The target is a subunit of the KEOPS complex from a Candidatus Bathyarchaeota archaeon, and the sequence used here may be just one domain of it. The site consists of a beta strand near its N-terminus and a neighboring helical face that mixes hydrophobic and charged residues.

Target sequence: MIYSPVKAIFKIIYSNIEVAKLVFDSIQPDNTNLPPYIEVQSTIRNNVLMFKIKSWKKLGSLFYAIDDLLQCISSIEKVKAITNDLNS

Starting 92-residue minibinder: EITINYTLTITVELATEDTDRTVTIKVDGGKIRITPKASNPSAKKYLKKIGKELAKIVIKHLARAVADDEDEDEEEVEEKIKKNVKYTFTDN

A model of the two together, with the target as the first chain:
Amino acid sequence: MIYSPVKAIFKIIYSNIEVAKLVFDSIQPDNTNLPPYIEVQSTIRNNVLMFKIKSWKKLGSLFYAIDDLLQCISSIEKVKAITNDLNS
Amino acid sequence: EITINYTLTITVELATEDTDRTVTIKVDGGKIRITPKASNPSAKKYLKKIGKELAKIVIKHLARAVADDEDEDEEEVEEKIKKNVKYTFTDN
Repeated sequence: MIYSPVKAIFKIIYSNIEVAKLVFDSIQPDNTNLPPYIEVQSTIRNNVLMFKIKSWKKLGSLFYAIDDLLQCISSIEKVKAITNDLNS
Repeated sequence: EITINYTLTITVELATEDTDRTVTIKVDGGKIRITPKASNPSAKKYLKKIGKELAKIVIKHLARAVADDEDEDEEEVEEKIKKNVKYTFTDN
């Protein structure tokens, strides 16, 4: 039984506060498909976005959650970039 | 041209109440720096291995984002990013 989780802290400093807010709003816990042994907490302050991921399983499970979060972030940023291109 | 410019820092802590064994990845522009930190030398070797695994994940996602933005081959972009990865071992 594992009682000491491994943890990852993401700190993302965006050059554009609008992008930071978009990512923060889009990456709420309800918007991610996470196993019960994974906990994600998020905060935002201006252009600085922080995520804290905890895993009560092996380190590989933490890396899987990191991979998933980064994929979600990339997808959100891609949608924003496409919208900007259409408006140009 | 649209340029996405951000700094990403990921710090992995191997214990919830103990921060003396961490791996930090910092992405700044096209540069990736990986810094394993440990209070003892044997932990540094383990953290270096962990850092390499974490780097694979970060490089994959960064390469995908750049390739999509530039309409380039993801594998070619990944190899370019790998050339700019630096490993820095820092004692506490």

All structures and binding effects described here come from computation, not from laboratory measurement.

The binder's first strand pairs with the target's strand, while its first helix lies across target Phe63, Ile66, Asp67 and Leu70. Each design mutates the template, meaning the best binder so far, and is compared with it.

The first design changes His61 to Asp in the binder's helix, and it ranks worse. The histidine hydrogen-bonds to target Asp67 and rests against target Leu70 and Gln71. Aspartate keeps only the Leu70 contact and puts a negative charge beside Asp67, which also loses its salt bridge to binder Lys60. Repulsion is a likely cause.

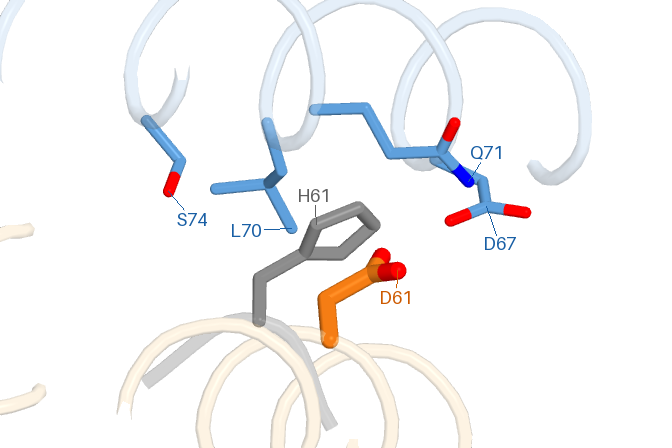
His61 to Asp near target Asp67, Leu70 and Gln71, with the old side chain gray, the new one orange and target residues blue. Throughout, dashed lines are the polar contacts of just the one model drawn; only those that persist from model to model count as bonds in the text.

With Ile10 to Val and Thr11 to Met in the binder's strand, predicted affinity falls. Position 10 still touches target Phe10, and position 11 keeps its backbone pairing with target Ile9. A hydrogen bond from binder Asn5 to target Ser15 disappears, but the contacts offer little further explanation.

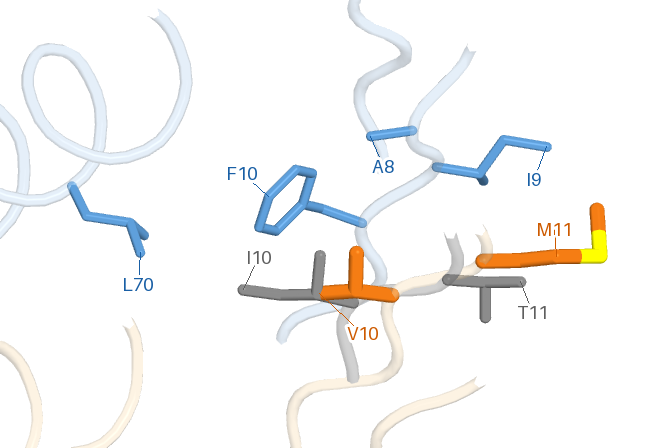
Ile10 to Val and Thr11 to Met beside target Ile9 and Phe10.

Combining Ile4 to Phe, Val12 to Leu, Glu13 to Gln and Leu54 to Phe is computed to be unfavorable. Leu12 fits against target Leu59, Leu62 and Phe63, but Gln13 trades a salt bridge with target Lys7 for a hydrogen bond, and binder His61 lets go of target Asp67. Phe54 keeps the leucine's partners, and position 4 has none before or after.

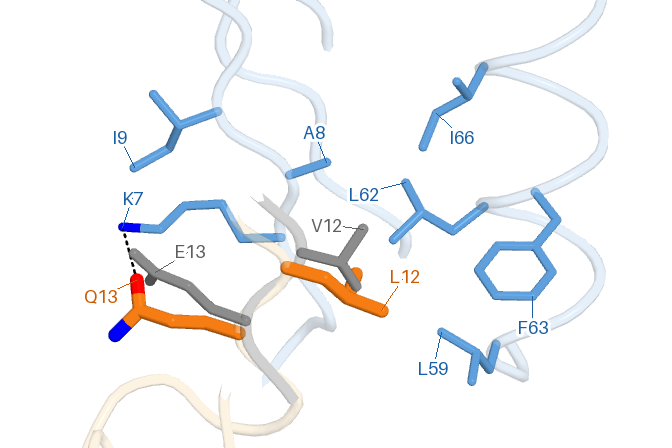
Val12 to Leu and Glu13 to Gln among target Lys7, Leu59, Leu62 and Phe63.

Next come Ile2 to Val, Ile10 to Asn, Glu13 to Leu and His61 to Asn, which together rank far worse. The complex cannot be modelled reliably, so the new contacts are unknown. Putting a polar group where Ile10 meets target Phe10 may contribute, as may losing the charge at 13 and the ring at 61.

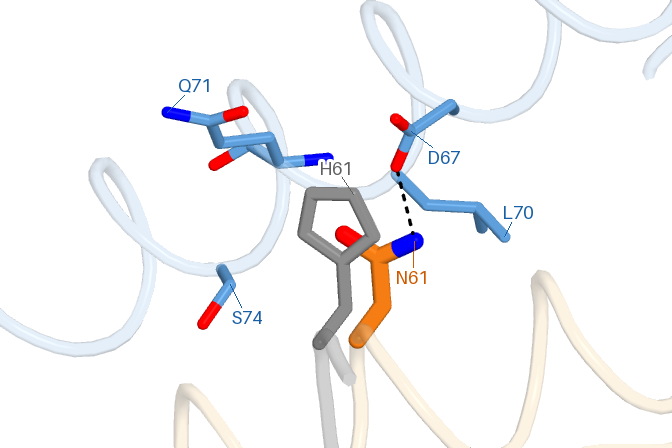
His61 to Asn, with target Asp67, Leu70, Gln71 and Ser74.

A design carrying Tyr6 to Met, Ile10 to Leu, His61 to Lys and Arg64 to Gln is predicted to bind far more weakly. Again there is no trustworthy placement of the binder. The replaced residues include those contacting target Ile12, Tyr14, Phe10 and Asp67, so both halves of the interface may be disturbed.

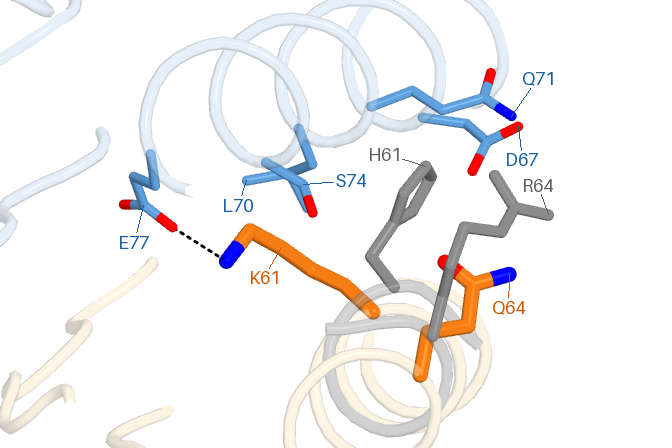
His61 to Lys and Arg64 to Gln near target Asp67, Leu70 and Gln71.

Thr9 to Val alone leaves the ranking about the same. Either residue pairs with target Lys11 through the backbone, and both are beta-branched, a shape that suits strands. Neighboring binder residues pick up contacts with target Phe10 and Ile13 without a clear benefit, and the mutation is not kept.

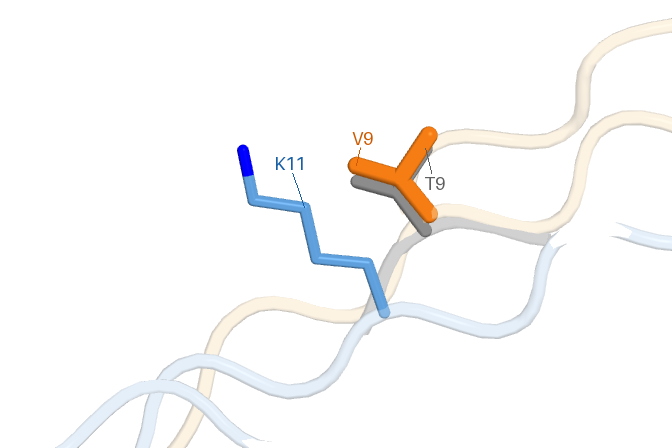
Thr9 to Val opposite target Lys11.

When Ile10 to Thr is paired with Glu13 to Phe, the design ranks worse. Thr10 still touches target Phe10 but offers it less hydrophobic surface. Phe13 lies against target Lys7 and Ile9 and cannot form the glutamate's salt bridge. Binder His61 also shifts away from target Asp67, toward Ser74.

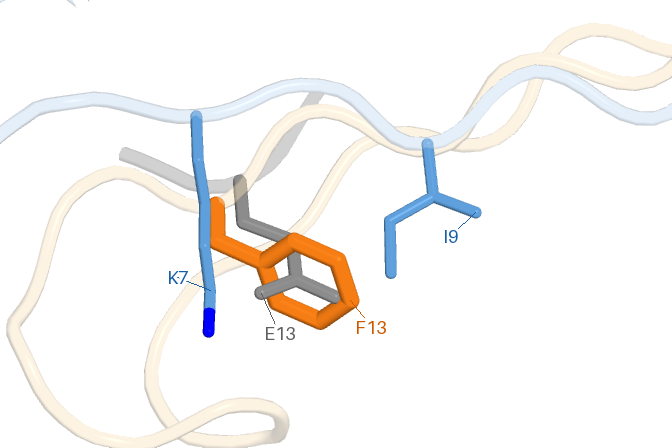
Glu13 to Phe beside target Lys7 and Ile9.

Leu8 to Phe with Lys60 to Val lowers predicted affinity. Leu8 sits against target Ile12 and Lys60 forms a salt bridge with target Asp67, whereas neither replacement holds a stable contact. Either loss could account for the result.

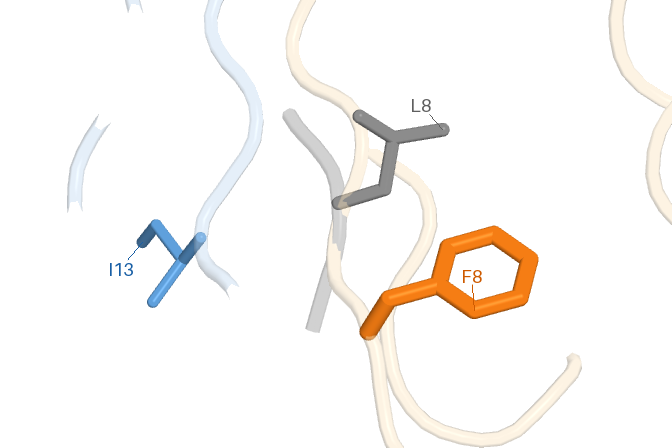
Leu8 to Phe near target Ile13, with the old binder overlaid on the new pose.

Thr7 to Ile and Ala65 to Val together rank better, and this design becomes the template. Ile7 preserves the backbone pairing with target Ile13, while Val65 just brushes target Ser74. The contacts don't readily explain the gain. Binder His61 even loses its bonds to target Asp67, so those appear dispensable.

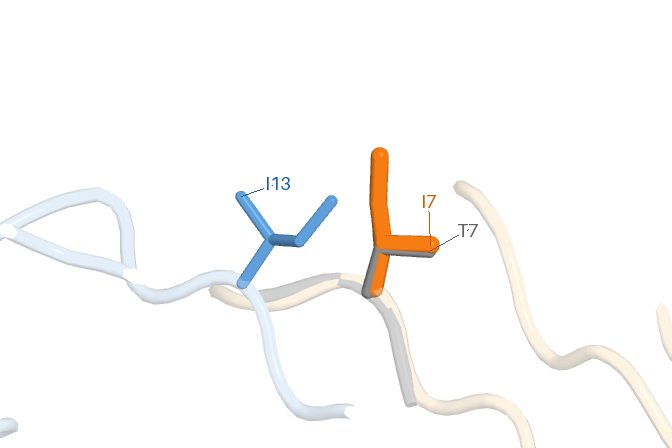
Thr7 to Ile opposite target Ile13.

Introducing Asn5 to Ser, Leu8 to Met, Lys60 to Asn and His61 to Met makes predicted affinity fall sharply. Ser5 loses the hydrogen bond to target Ser15, and binder Tyr6 leaves target Tyr14, suggesting that this end of the strand loosens. Met8 and Met61 keep their predecessors' partners, target Ile12 and Leu70, and Asn60 only grazes target Asp67.

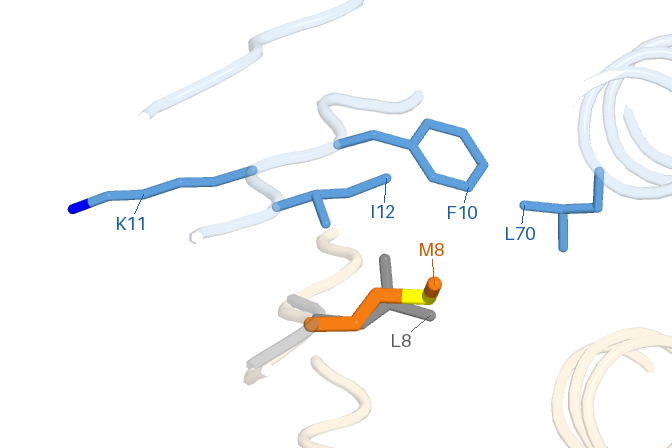
Leu8 to Met near target Phe10, Ile12 and Leu70.

The set Thr9 to Val, Val12 to Ala, Leu54 to Ile and Lys60 to Arg is computed to be unfavorable. Binder Arg60 and Arg64 both gain salt bridges to target Asp67, but positions 7 and 9 lose their backbone pairing with the target. Ala12 no longer reaches the target helix, and Ile54 loses target Ile66. The added charge pairs apparently cannot make up for this.

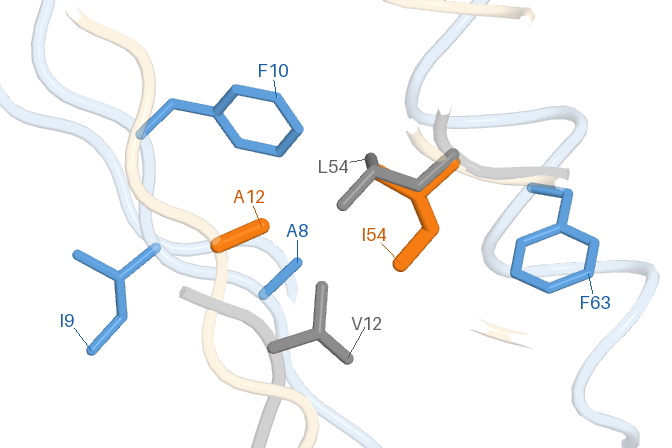
Val12 to Ala and Leu54 to Ile near target Ala8 and Phe63, with the old binder overlaid on the new pose.

With Tyr6 to Lys, Thr9 to Ile, Ile50 to Val and Ile57 to Leu, the binder is predicted to bind more tightly, and all four enter the template. Lys6 keeps the tyrosine's contacts with target Ile12 and Tyr14, presumably through its long hydrocarbon stem, and adds a salt bridge to target Glu77. Ile9 gains packing against target Lys11, Leu57 adds target Ile66, and Val50 still covers target Leu59 and Phe63. The credit cannot be divided among them.

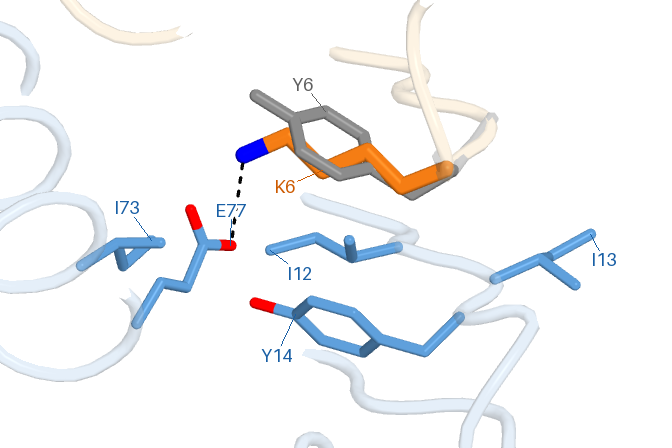
Tyr6 to Lys among target Ile12, Tyr14 and Glu77.

Thr90 to Ile makes no real difference to the ranking, and the template stands. The position lies in the binder's fourth strand, where neither residue makes a lasting contact with the target.

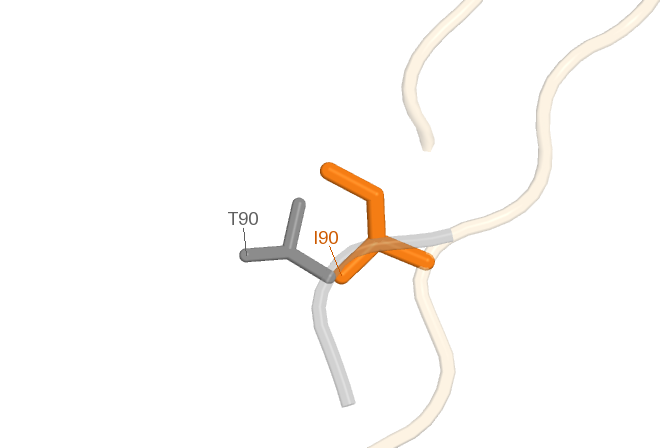
Thr90 to Ile, with no target residue close enough to draw.

Another design combines Ile9 to Val, Leu14 to Phe, Glu53 to Lys and Leu54 to Pro, and ranks worse. Phe14 and Lys53 retain target Leu59 and Phe63 respectively, but Val9 stops packing against target Lys11. Pro54 touches target Phe63 instead of Ile66. Proline tends to distort helices, which might be why nearby binder Val50 loses both its target contacts.

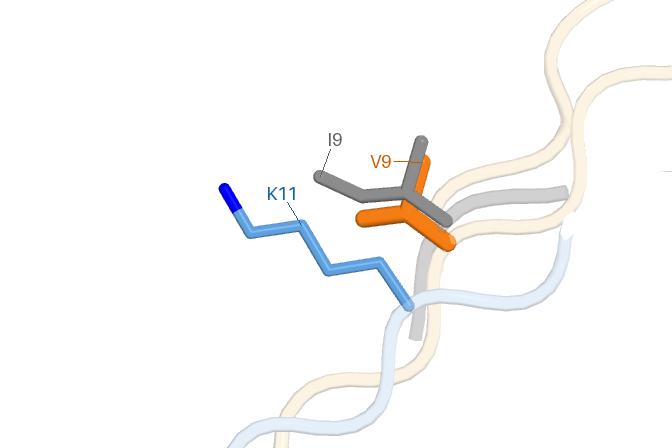
Ile9 to Val opposite target Lys11.

His61 to Val, on its own, ranks far worse. In this template the histidine hydrogen-bonds to the backbone of target Leu70 and lies against Leu70 and Ser74. Valine keeps only the Leu70 packing. It is shorter, has no side-chain hydrogen-bonding group and is less suited to helices, all of which may matter.

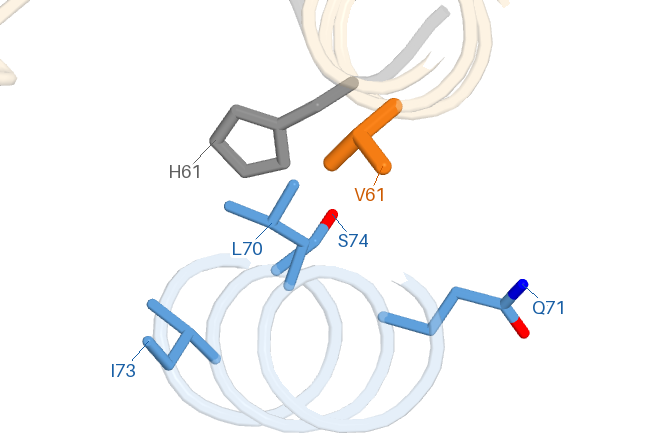
His61 to Val near target Leu70, Ile73 and Ser74.

For Val12 to Phe, predicted affinity holds roughly steady, and valine stays. The ring settles against target Leu59 and Leu62, which valine only skims, but binder Leu14 and Val50 lose their own contacts with Leu59. The extra bulk seems to replace existing packing more than add to it.

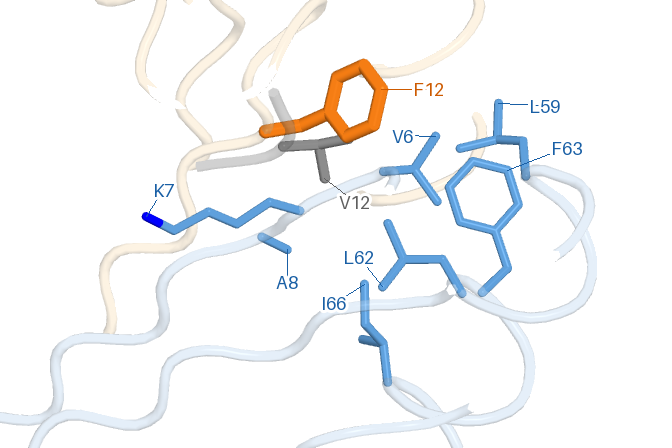
Val12 to Phe among target Leu59, Leu62, Phe63 and Ile66.

Leu8 to Ile is computed to be favorable and joins the template. Leucine contacts target Ile12, while isoleucine spans both Ile12 and Phe10, and its beta branch probably suits the strand. Binder Ile10 and Val12 also gain packing against target Ile66 and Leu62. The improvement comes despite a few losses, including the salt bridge from binder Glu13 to target Lys7.

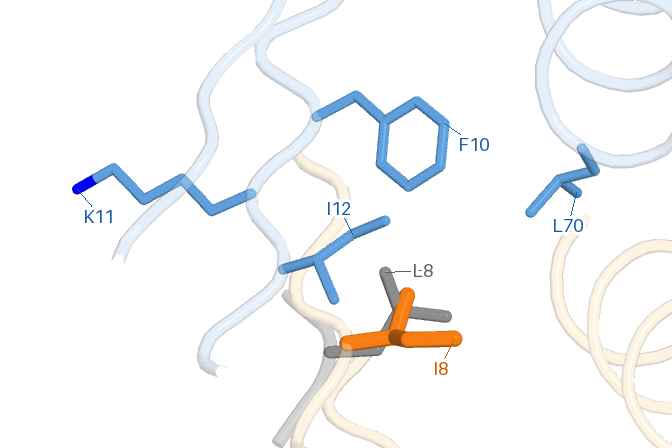
Leu8 to Ile beside target Phe10 and Ile12.

Ile7 to Leu together with Ala67 to Met ranks worse. Leu7 keeps the same contacts with target Ile13, though it lacks the beta branch. In the loop after the binder's helix, position 67 loses its backbone hydrogen bond to target Lys78, and binder Asp69 loses its salt bridge to that lysine. A displaced loop is one possible explanation.

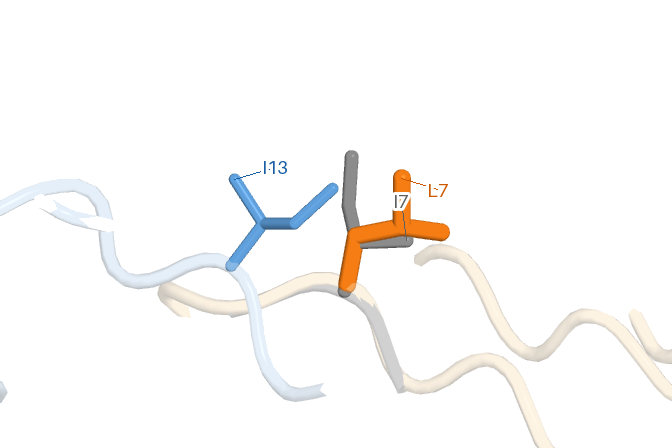
Ile7 to Leu opposite target Ile13.

With Ile10 to Leu, Leu57 to Glu, Arg64 to His and Ala67 to Leu, the design is predicted to bind much more weakly. Leu10 keeps its partners, but Glu57 gives up target Phe63 and Ile66 and brings a like charge close to target Asp67. His64 loses the arginine's salt bridge to that aspartate, and Leu67 loses the backbone bond to target Lys78. Poorer packing and unfavorable charge probably act together.

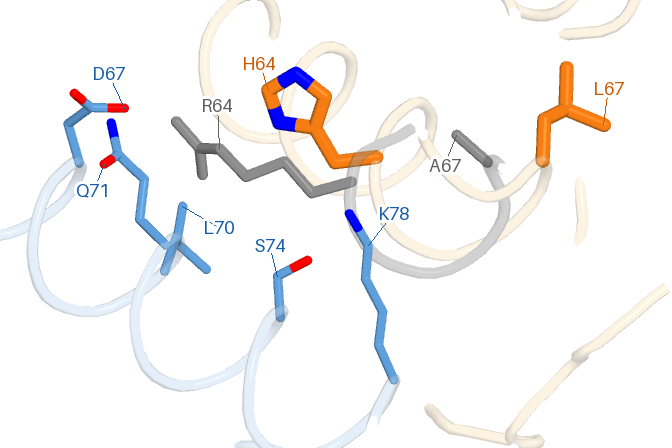
Arg64 to His and Ala67 to Leu near target Asp67, Ser74 and Lys78.

The best design overall is the template that gained Leu8 to Ile. It also carries Tyr6 to Lys, Thr7 to Ile, Thr9 to Ile, Ile50 to Val, Ile57 to Leu and Ala65 to Val. It ranks far better than the start, and its interface is modelled with confidence.

Final sequence: EITINKIIIITVELATEDTDRTVTIKVDGGKIRITPKASNPSAKKYLKKVGKELAKLVIKHLARVVADDEDEDEEEVEEKIKKNVKYTFTDN

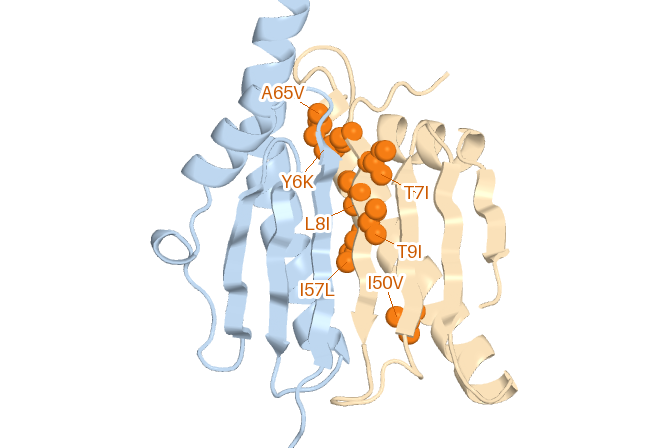
The whole final complex, with the target pale blue, the binder pale orange and side chains that differ from the start as orange spheres.

For this target, the predictions favor a binder strand that pairs continuously with target Lys7 through Ser15. Isoleucine suits binder positions 7 to 10, with the clearest evidence at 8, and Lys6 can combine packing with a salt bridge to target Glu77. Aliphatic side chains at binder positions 12, 14, 50, 54 and 57 cover target Leu59, Leu62, Phe63 and Ile66, and extra bulk at 12 brings no predicted gain. Farther along the helix, the models favor keeping His61 against target Leu70 and Ser74, with Lys60 and Arg64 near target Asp67. In the following loop, a small Ala67 and an acidic Asp69 engage target Lys78.

The predictions argue most directly against replacing binder His61. From designs with several mutations, they also caution against acidic residues near target Asp67, polar residues at binder position 10, proline in the binder's helix, larger side chains at binder position 67 and anything that breaks the strand pairing.